The target was a ricin B lectin domain-containing protein from Bacteroidota.

Target sequence: MKKIFLVLLLITLFNCSNDSEAVSQIINEEKNEIENVEVYLINNLNDSRGFCIDIKGSKQNANVNSGLQGHSCYSYQGQISVDQGFDKSKINENQFYITFFKVCMEAQNIQESSSLLLNQCNQSEKQKFVLKANGNIVVESDPNLCLTVSTNFKEGGGGNPVHLIRDLTLQNCNENNSDFQKWGTRKIN

Starting minibinder sequence: MSDLRDELDYDALDRFEAADERSEDAGSDPYESLRRAVRLVRRLAARGGATEAEADEVRRLLLLALDDSDDGSPHGQAREAIARVLASV

Computed backbone of the complex, before any changes:
């Protein structure tokens, strides 16, 4: 059949040692990638790209706390940004862990209007959040507090069309605000 | 596995350094952490690899270098180039 390349490729496909490497490569393409997901707002609001939980940029000397925001999702560009990529398995364990940076979402305070920060992952109540079946992301210790994007927005620094930014805070869960408080997870391709 | 020299987008780093040299931001230096990350990644690539601790230091520098500038700037491109290399195995 394919003479020259057949010897190496067929041996790789059919021999025990090469079969192990070929299976490992297939598994790596499908399973070994860390399953990163966007945490996206179900309602796109005013951006067809949608809004994702995103690491906030800082112009100050922010040694400790990068904040989180709502930002146009980067997935329209064909991949999940390292700034918007959460470990899916950790979400199932009530942690919103940004895989690349090895940091966890943390409530500044467990109260209404609290900012969301990033910090070294720990076992504190401030880092425990539940994505509920109804789409709310709530504080585990106070399920009346929902992750919420602001009704207002501003333009980001780039993108075409320009990316949009919304504040991300804890607010009381309210079905009248469902457009700003309902989240899902998704991966690319 | 992957060699940093083979995976790193040196053109993106060059464009950042060229833009950084032309910058007029004299007061606060918002790019110092990214500048340190670029220098460290170049050194690690020249050596042929990075330990996990060294990779974590680069990630820390990228986190401190957070910027709401978009991916199209020389700053964003350099940040992306480093992030892409460290995300690959």
């Amino acid at each position: 059949m394919k003479k020259i390349f057949l010897v190496l490729l067929l041996i790789t496909l059919f021999n025990c040692s090469n079969d192990s490497e070929a299976v490992s490569q297939i598994i790596n393409e499908e399973k070994n990638e860390i399953e990163n997901v966007e945490v996206y707002l179900i309602n796109n609001l005013n951006d067809s790209r949608g809004f994702c939980i995103d690491i906030k940029g800082s112009k100050q000397n922010a040694n400790v706390n990068s904040g989180l925001q709502g930002h146009s999702c980067y997935s329209y560009q064909g991949q999940i940004s390292v700034d918007q990529g959460f470990d899916k398995s950790k979400i199932n364990e009530n942690q919103f862990y940004i895989t690349f940076f090895k940091v966890c979402m943390e409530a500044q305070n467990i109260q209404e209007s609290s900012s969301l920060l990033l910090n070294q992952c720990n076992q504190s109540e401030k880092q425990k959040f539940v994505l509920k079946a109804n789409g709310n992301i709530v504080v585990e210790s106070d399920p009346n507090l929902c992750l919420t994007v602001s009704t207002n927005f501003k333009e980001g620094g780039g993108g075409n069309p320009v990316h949009l930014i919304r504040d991300l805070t804890l607010q009381n869960c309210n079905e009248n605000n469902s457009d700003f408080q309902k989240w899902g997870t998704r991966k690319i391709n | 596995m992957s060699d940093l020299r083979d995976e790193l987008d040196y053109d993106a780093l060059d464009r950042f350094e060229a833009a950084d040299e032309r910058s007029e931001d004299a007061g606060s230096d918002p790019y110092e952490s990214l500048r340190r990350a670029v220098r460290l990644v170049r050194r690690l690539a020249a050596r042929g690899g990075a330990t996990e601790a060294e990779a974590d230091e680069v990630r820390r520098l990228l986190l401190l270098a957070l910027d709401d500038s978009d991916d199209g700037s020389p700053h964003g491109q350099a940040r992306e180039a480093i992030a892409r290399v460290l995300a690959s195995v």

All structures and outcomes described here were predicted by computation, and none was measured in an experiment.

The first mutant, D68E/D70N, ranked far worse than the starting design, which remained the reference. In the binder's loop, D68 had made a backbone-to-backbone hydrogen bond with target G157, while D70 had hydrogen-bonded to target Y74 and the G158 backbone. With one side chain lengthened and the other neutralized, the binder could not be placed reliably, and either edit may have been responsible.

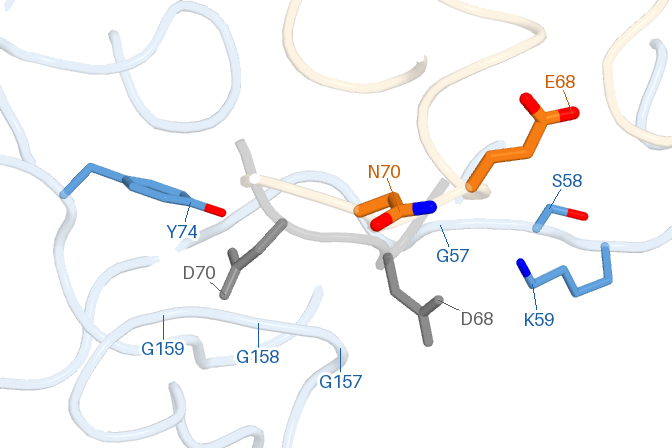
D68E/D70N is overlaid on the earlier pose, with old side chains in gray, new ones in orange and target residues, including Y74, G157 and G158, in blue. Here and below, any dashes link polar atoms that lie close in one sampled model; a bond that most other predictions lack is treated as absent in the text.

L64Y/A87L ranked far better and became the reference. In binder helix 4, A87 had rested against target F100, and the larger leucine also reached V82, plausibly covering more hydrophobic surface. Position 64 in helix 3 only grazed the target with either side chain. Binder D71 also gained a hydrogen bond to target H163, while binder D70 lost its bond to Y74. Neither edit was tested alone.

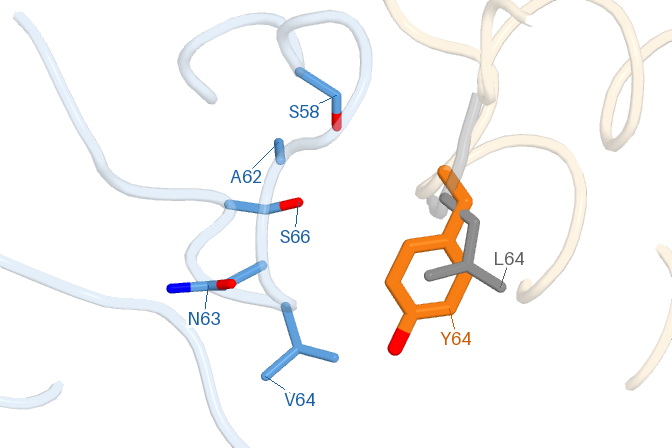
L64Y is shown with target S58, A62 and V64.

Predicted binding was far weaker for L63E/R79L. Binder L63 in helix 3 had packed against target I55 and F101, and R79 in helix 4 had formed a salt bridge with target D83. No dependable pose emerged, perhaps because the edits put a charge on a hydrophobic patch while removing a complementary charge elsewhere.

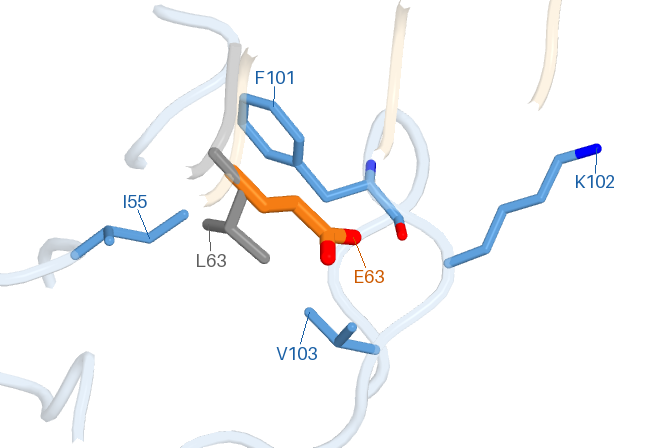
L63E is overlaid on the earlier pose beside target I55 and F101.

Y64M/D71E ranked better and was carried forward. M64 remained peripheral, just brushing target A62. In the loop, E71 kept the aspartate's hydrogen bonds to target Y74 and H163 and its contact with G158, and additionally packed against Y74. The longer side chain may have fitted this site more closely, although its effect was not separated from that of M64.

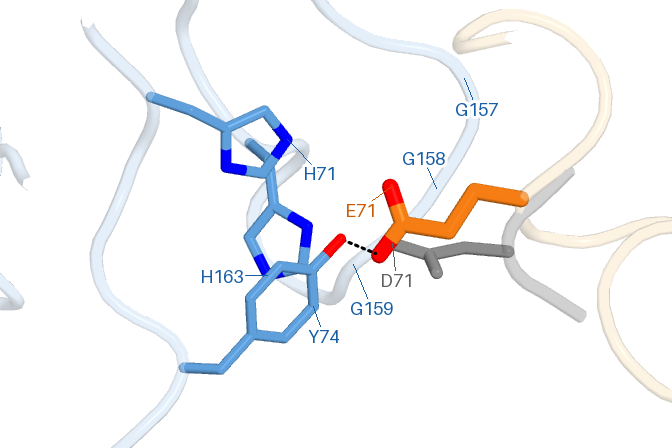
D71E is shown with target Y74, G158 and H163.

With L66M/D67N, predicted binding was weaker. Binder L66 had lain against target I55 and G57 and shared a backbone hydrogen bond with S58, whereas methionine made only glancing contacts. Binder position 67 traded packing against target K59 for a hydrogen bond to the I55 backbone. The pose shifted and binder D68 lost its hydrogen bonds to target G57 and Q69, suggesting that the loop had been unseated.

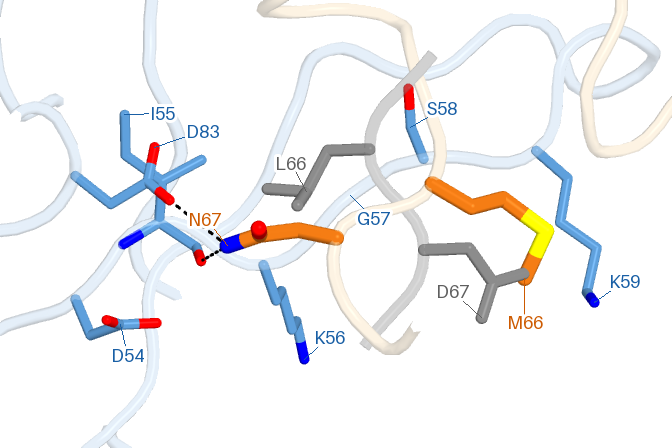
L66M/D67N is shown with target I55, G57, S58 and K59.

The single edit L87E ranked far worse. The leucine had covered target V82 and F100, and the glutamate mutant had no reliable placement. Burying a carboxylate against nonpolar side chains is costly, which probably explains the loss.

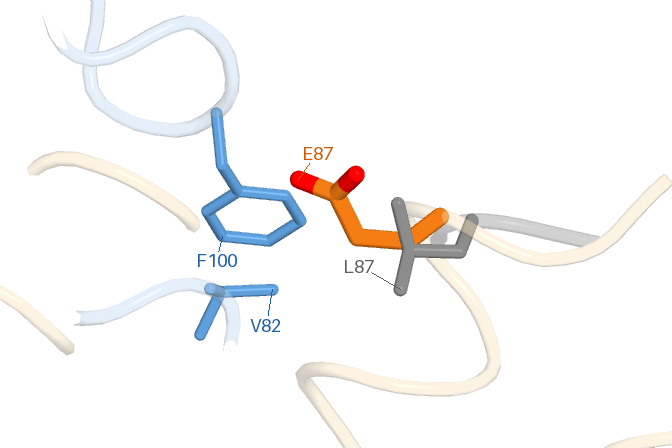
L87E is overlaid on the earlier pose beside target V82 and F100.

D29E gave stronger predicted binding and became the reference. In binder helix 2, the aspartate had scarcely reached target A62, while the longer glutamate packed against it. A salt bridge also appeared between binder D25 and target K59. Since the edit preserved the charge, added reach was the likely benefit.

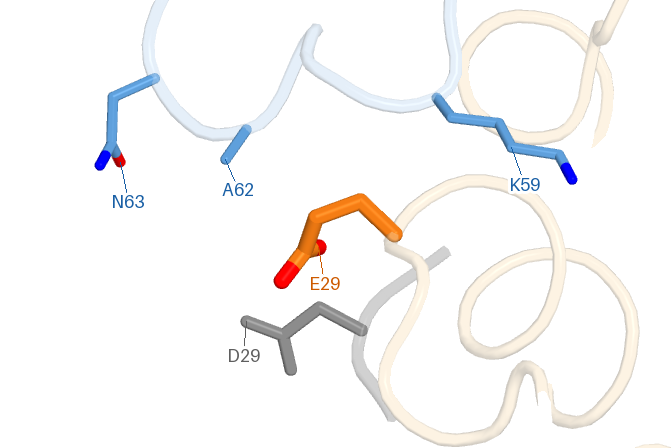
D29E is shown with target K59, A62 and N63.

R59V ranked far worse than this reference. Binder R59 in helix 3 had both packed against target F100 and hydrogen-bonded to its backbone. Valine contacted target F100 and F101 and removed a positive charge near K102, but its side chain could not supply that bond. The binder shifted, losing contacts with target K59 and A62, so the arginine may have helped set its orientation.

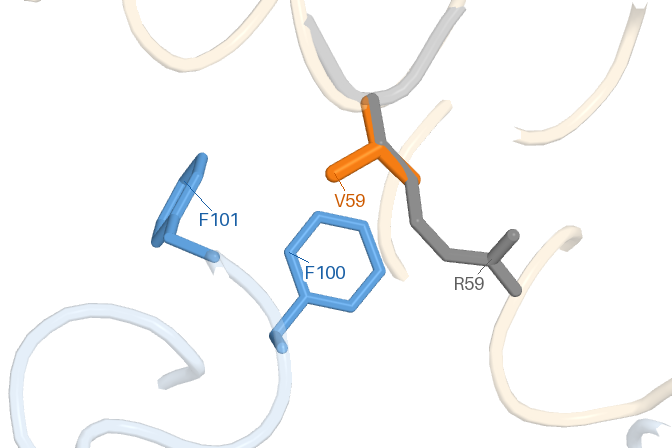
R59V is shown near target F100 and F101, with the old binder overlaid on the new pose.

E71R left the ranking about the same and was not kept. Arginine retained the glutamate's hydrogen bond to target Y74 and gave up the one to H163. It instead formed a salt bridge with target D54 and hydrogen bonds to target H71 and the I55 backbone. These new partners apparently offset the lost contacts, allowing either charge at this loop position.

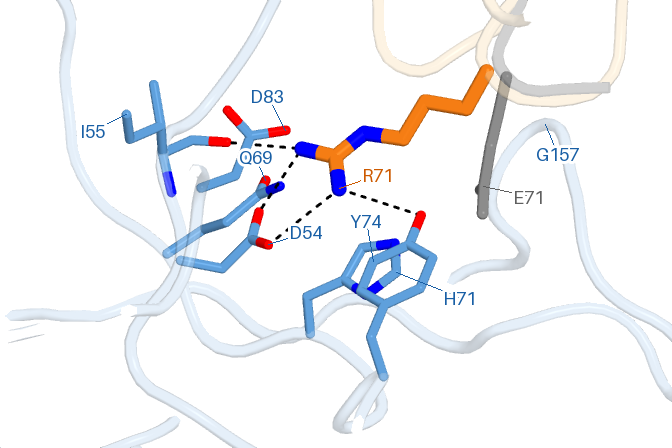
E71R is shown with target D54, I55, H71 and Y74.

For R59L, predicted binding was far weaker, and no trustworthy pose was found. Like valine, leucine offered a nonpolar side chain that could not reproduce the arginine's hydrogen bond to the backbone of target F100. Hydrophobic character alone thus seemed insufficient here.

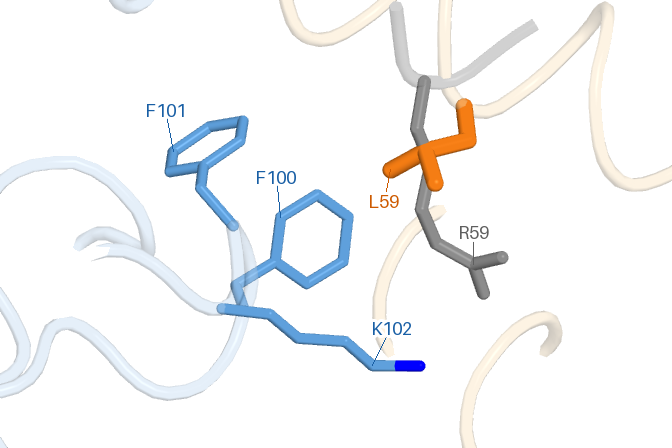
R59L is shown with target F100, F101 and K102.

D68L ranked far worse. In the reference, this loop aspartate hydrogen-bonded to target Q69 and the G57 backbone, paired its own backbone with that of G157, and lay against G57 and I165. Leucine removed a negative charge near target D54, yet the mutant could not be positioned with confidence. The polar contacts were probably worth more than any relief from repulsion.

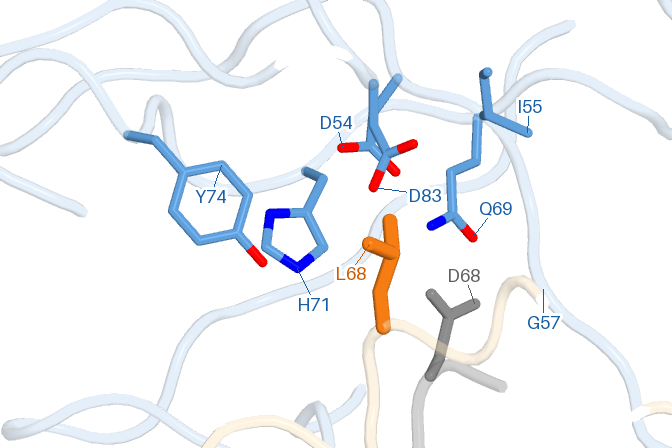
D68L is overlaid on the earlier pose beside target D54, G57 and Q69.

R59W/L66V made predicted binding far weaker. Tryptophan spread across target F100, F101 and K102 without the arginine's hydrogen bond. Valine still touched target I55 and G57, but the backbone bond with S58 was gone. The pose moved, separating binder L62 from target F100 and binder P30 from target K59. Either edit could have driven the change.

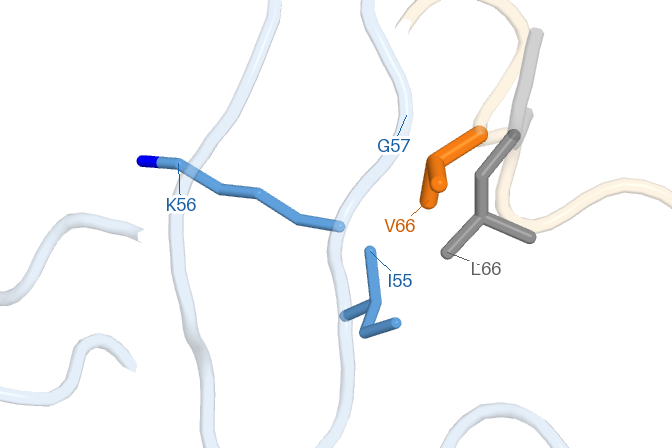
L66V is shown near target I55, K56 and G57, with the old binder overlaid on the new pose.

The R59Y/L63F mutant ranked far worse. Phenylalanine kept the leucine's contacts with target I55 and F101 and extended to S66 and L118, while tyrosine met target F100 without bonding to its backbone. The binder shifted, and its D25 and D56 lost their salt bridges to target K59 and K102, respectively. Because replacing R59 alone had been so costly, the loss could not be assigned to F63.

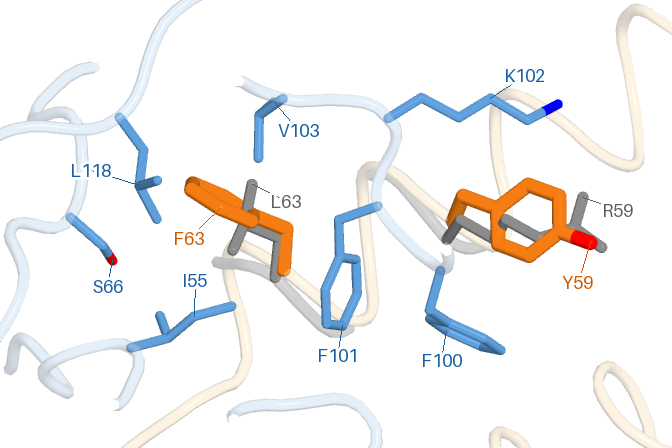
R59Y/L63F is shown with target I55, S66, F100, F101 and L118.

After D25N, predicted binding was essentially unchanged, and the reference was retained. The neutral amide lost the salt bridge to target K59 and found no lasting partner. Elsewhere, binder E71 gained a hydrogen bond to target H71, and some packing against target G57 and Y74 lapsed. The salt bridge therefore appeared dispensable.

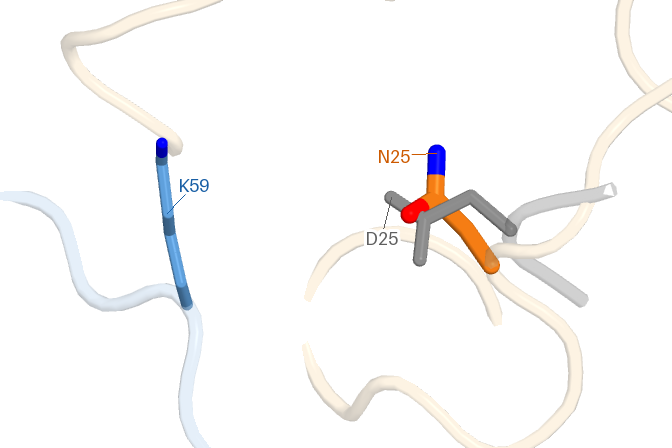
D25N is shown with target K59.

L62F/S69F ranked far worse and yielded no reliable complex. Binder L62 in helix 3 had nestled against target F100 and F101, whereas S69 in the loop had only skimmed target K59 and G157. An aromatic ring may have been too bulky at either site, but the contacts did not establish the cause.

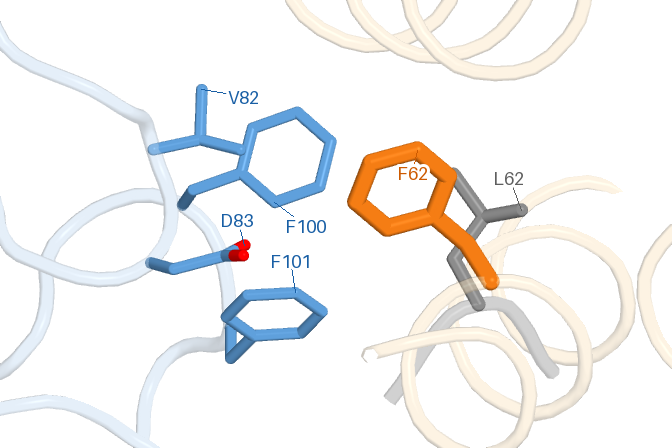
L62F is shown with target V82, F100 and F101.

L63T/E71S led to far weaker predicted binding, with the pose left uncertain. Threonine offered less hydrophobic surface than leucine for target I55 and F101, and serine was probably too short to reach target Y74 and H163 as glutamate had. Their separate effects were unresolved.

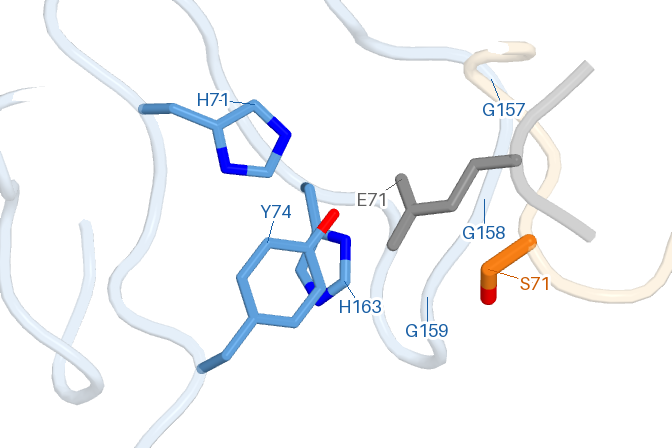
E71S is overlaid on the earlier pose beside target Y74, G158 and H163.

D25E/D67W ranked far worse, and the binder had no dependable placement. Both loop aspartates had engaged target K59, D25 through a salt bridge and D67 through packing. Position 25 had tolerated asparagine, making the bulky tryptophan the likelier cause, although it was not tested alone.

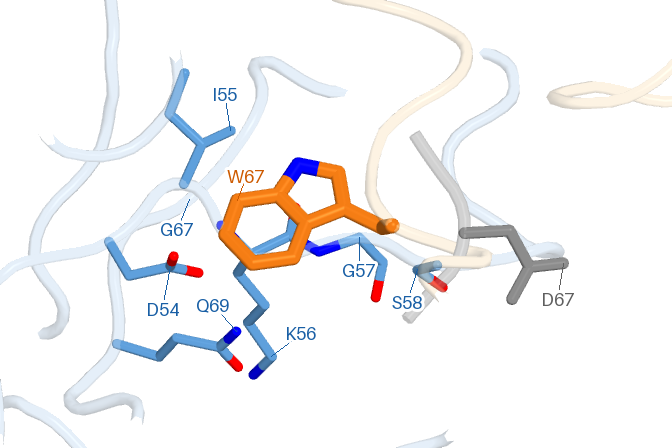
D67W is overlaid on the earlier pose beside target I55, K56, G57 and S58.

The best design overall was the reference established by D29E. It carried D29E/L64M/D71E/A87L relative to the starting design, ranked far better than that design and had a confidently predicted interface.

Final sequence: MSDLRDELDYDALDRFEAADERSEDAGSEPYESLRRAVRLVRRLAARGGATEAEADEVRRLLLMALDDSDEGSPHGQAREAIARVLLSV

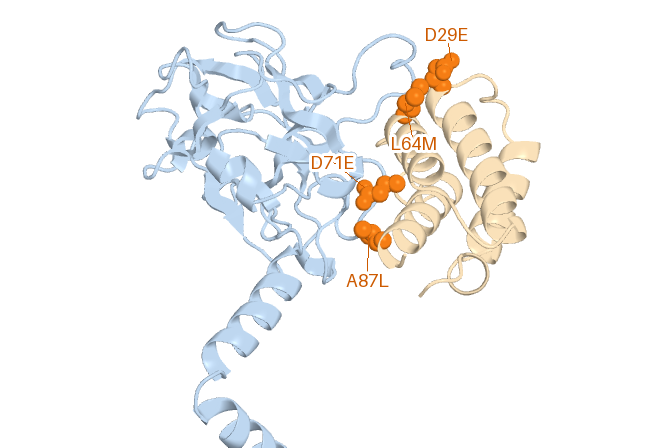
The final complex is shown with the target in pale blue, the binder in pale orange and side chains that differ from the start as orange spheres.

The predictions favored a binder that covered target I55, V82, F100 and F101 with aliphatic side chains, supplied by L62, L63, L66, A83, L86 and L87. Beside this patch, they favored arginine at binder position 59, probably for its hydrogen bond to the target F100 backbone, while binder D56 and R79 paired with target K102 and D83. In the binder's loop, the preference was for aspartate at 68, facing target G57, Q69 and G157, and a long hydrogen-bonding side chain of either charge at 71, facing target Y74. Glutamate was preferred to aspartate at binder position 29, whereas the charge at 25 mattered little. The predictions argued against hydrophobic replacements for binder R59 or D68 and against a negative charge at 87. With less certainty, because the edits came in pairs, they also disfavored polar residues at 63, replacement of L66 and aromatic bulk at 62, 67 or 69.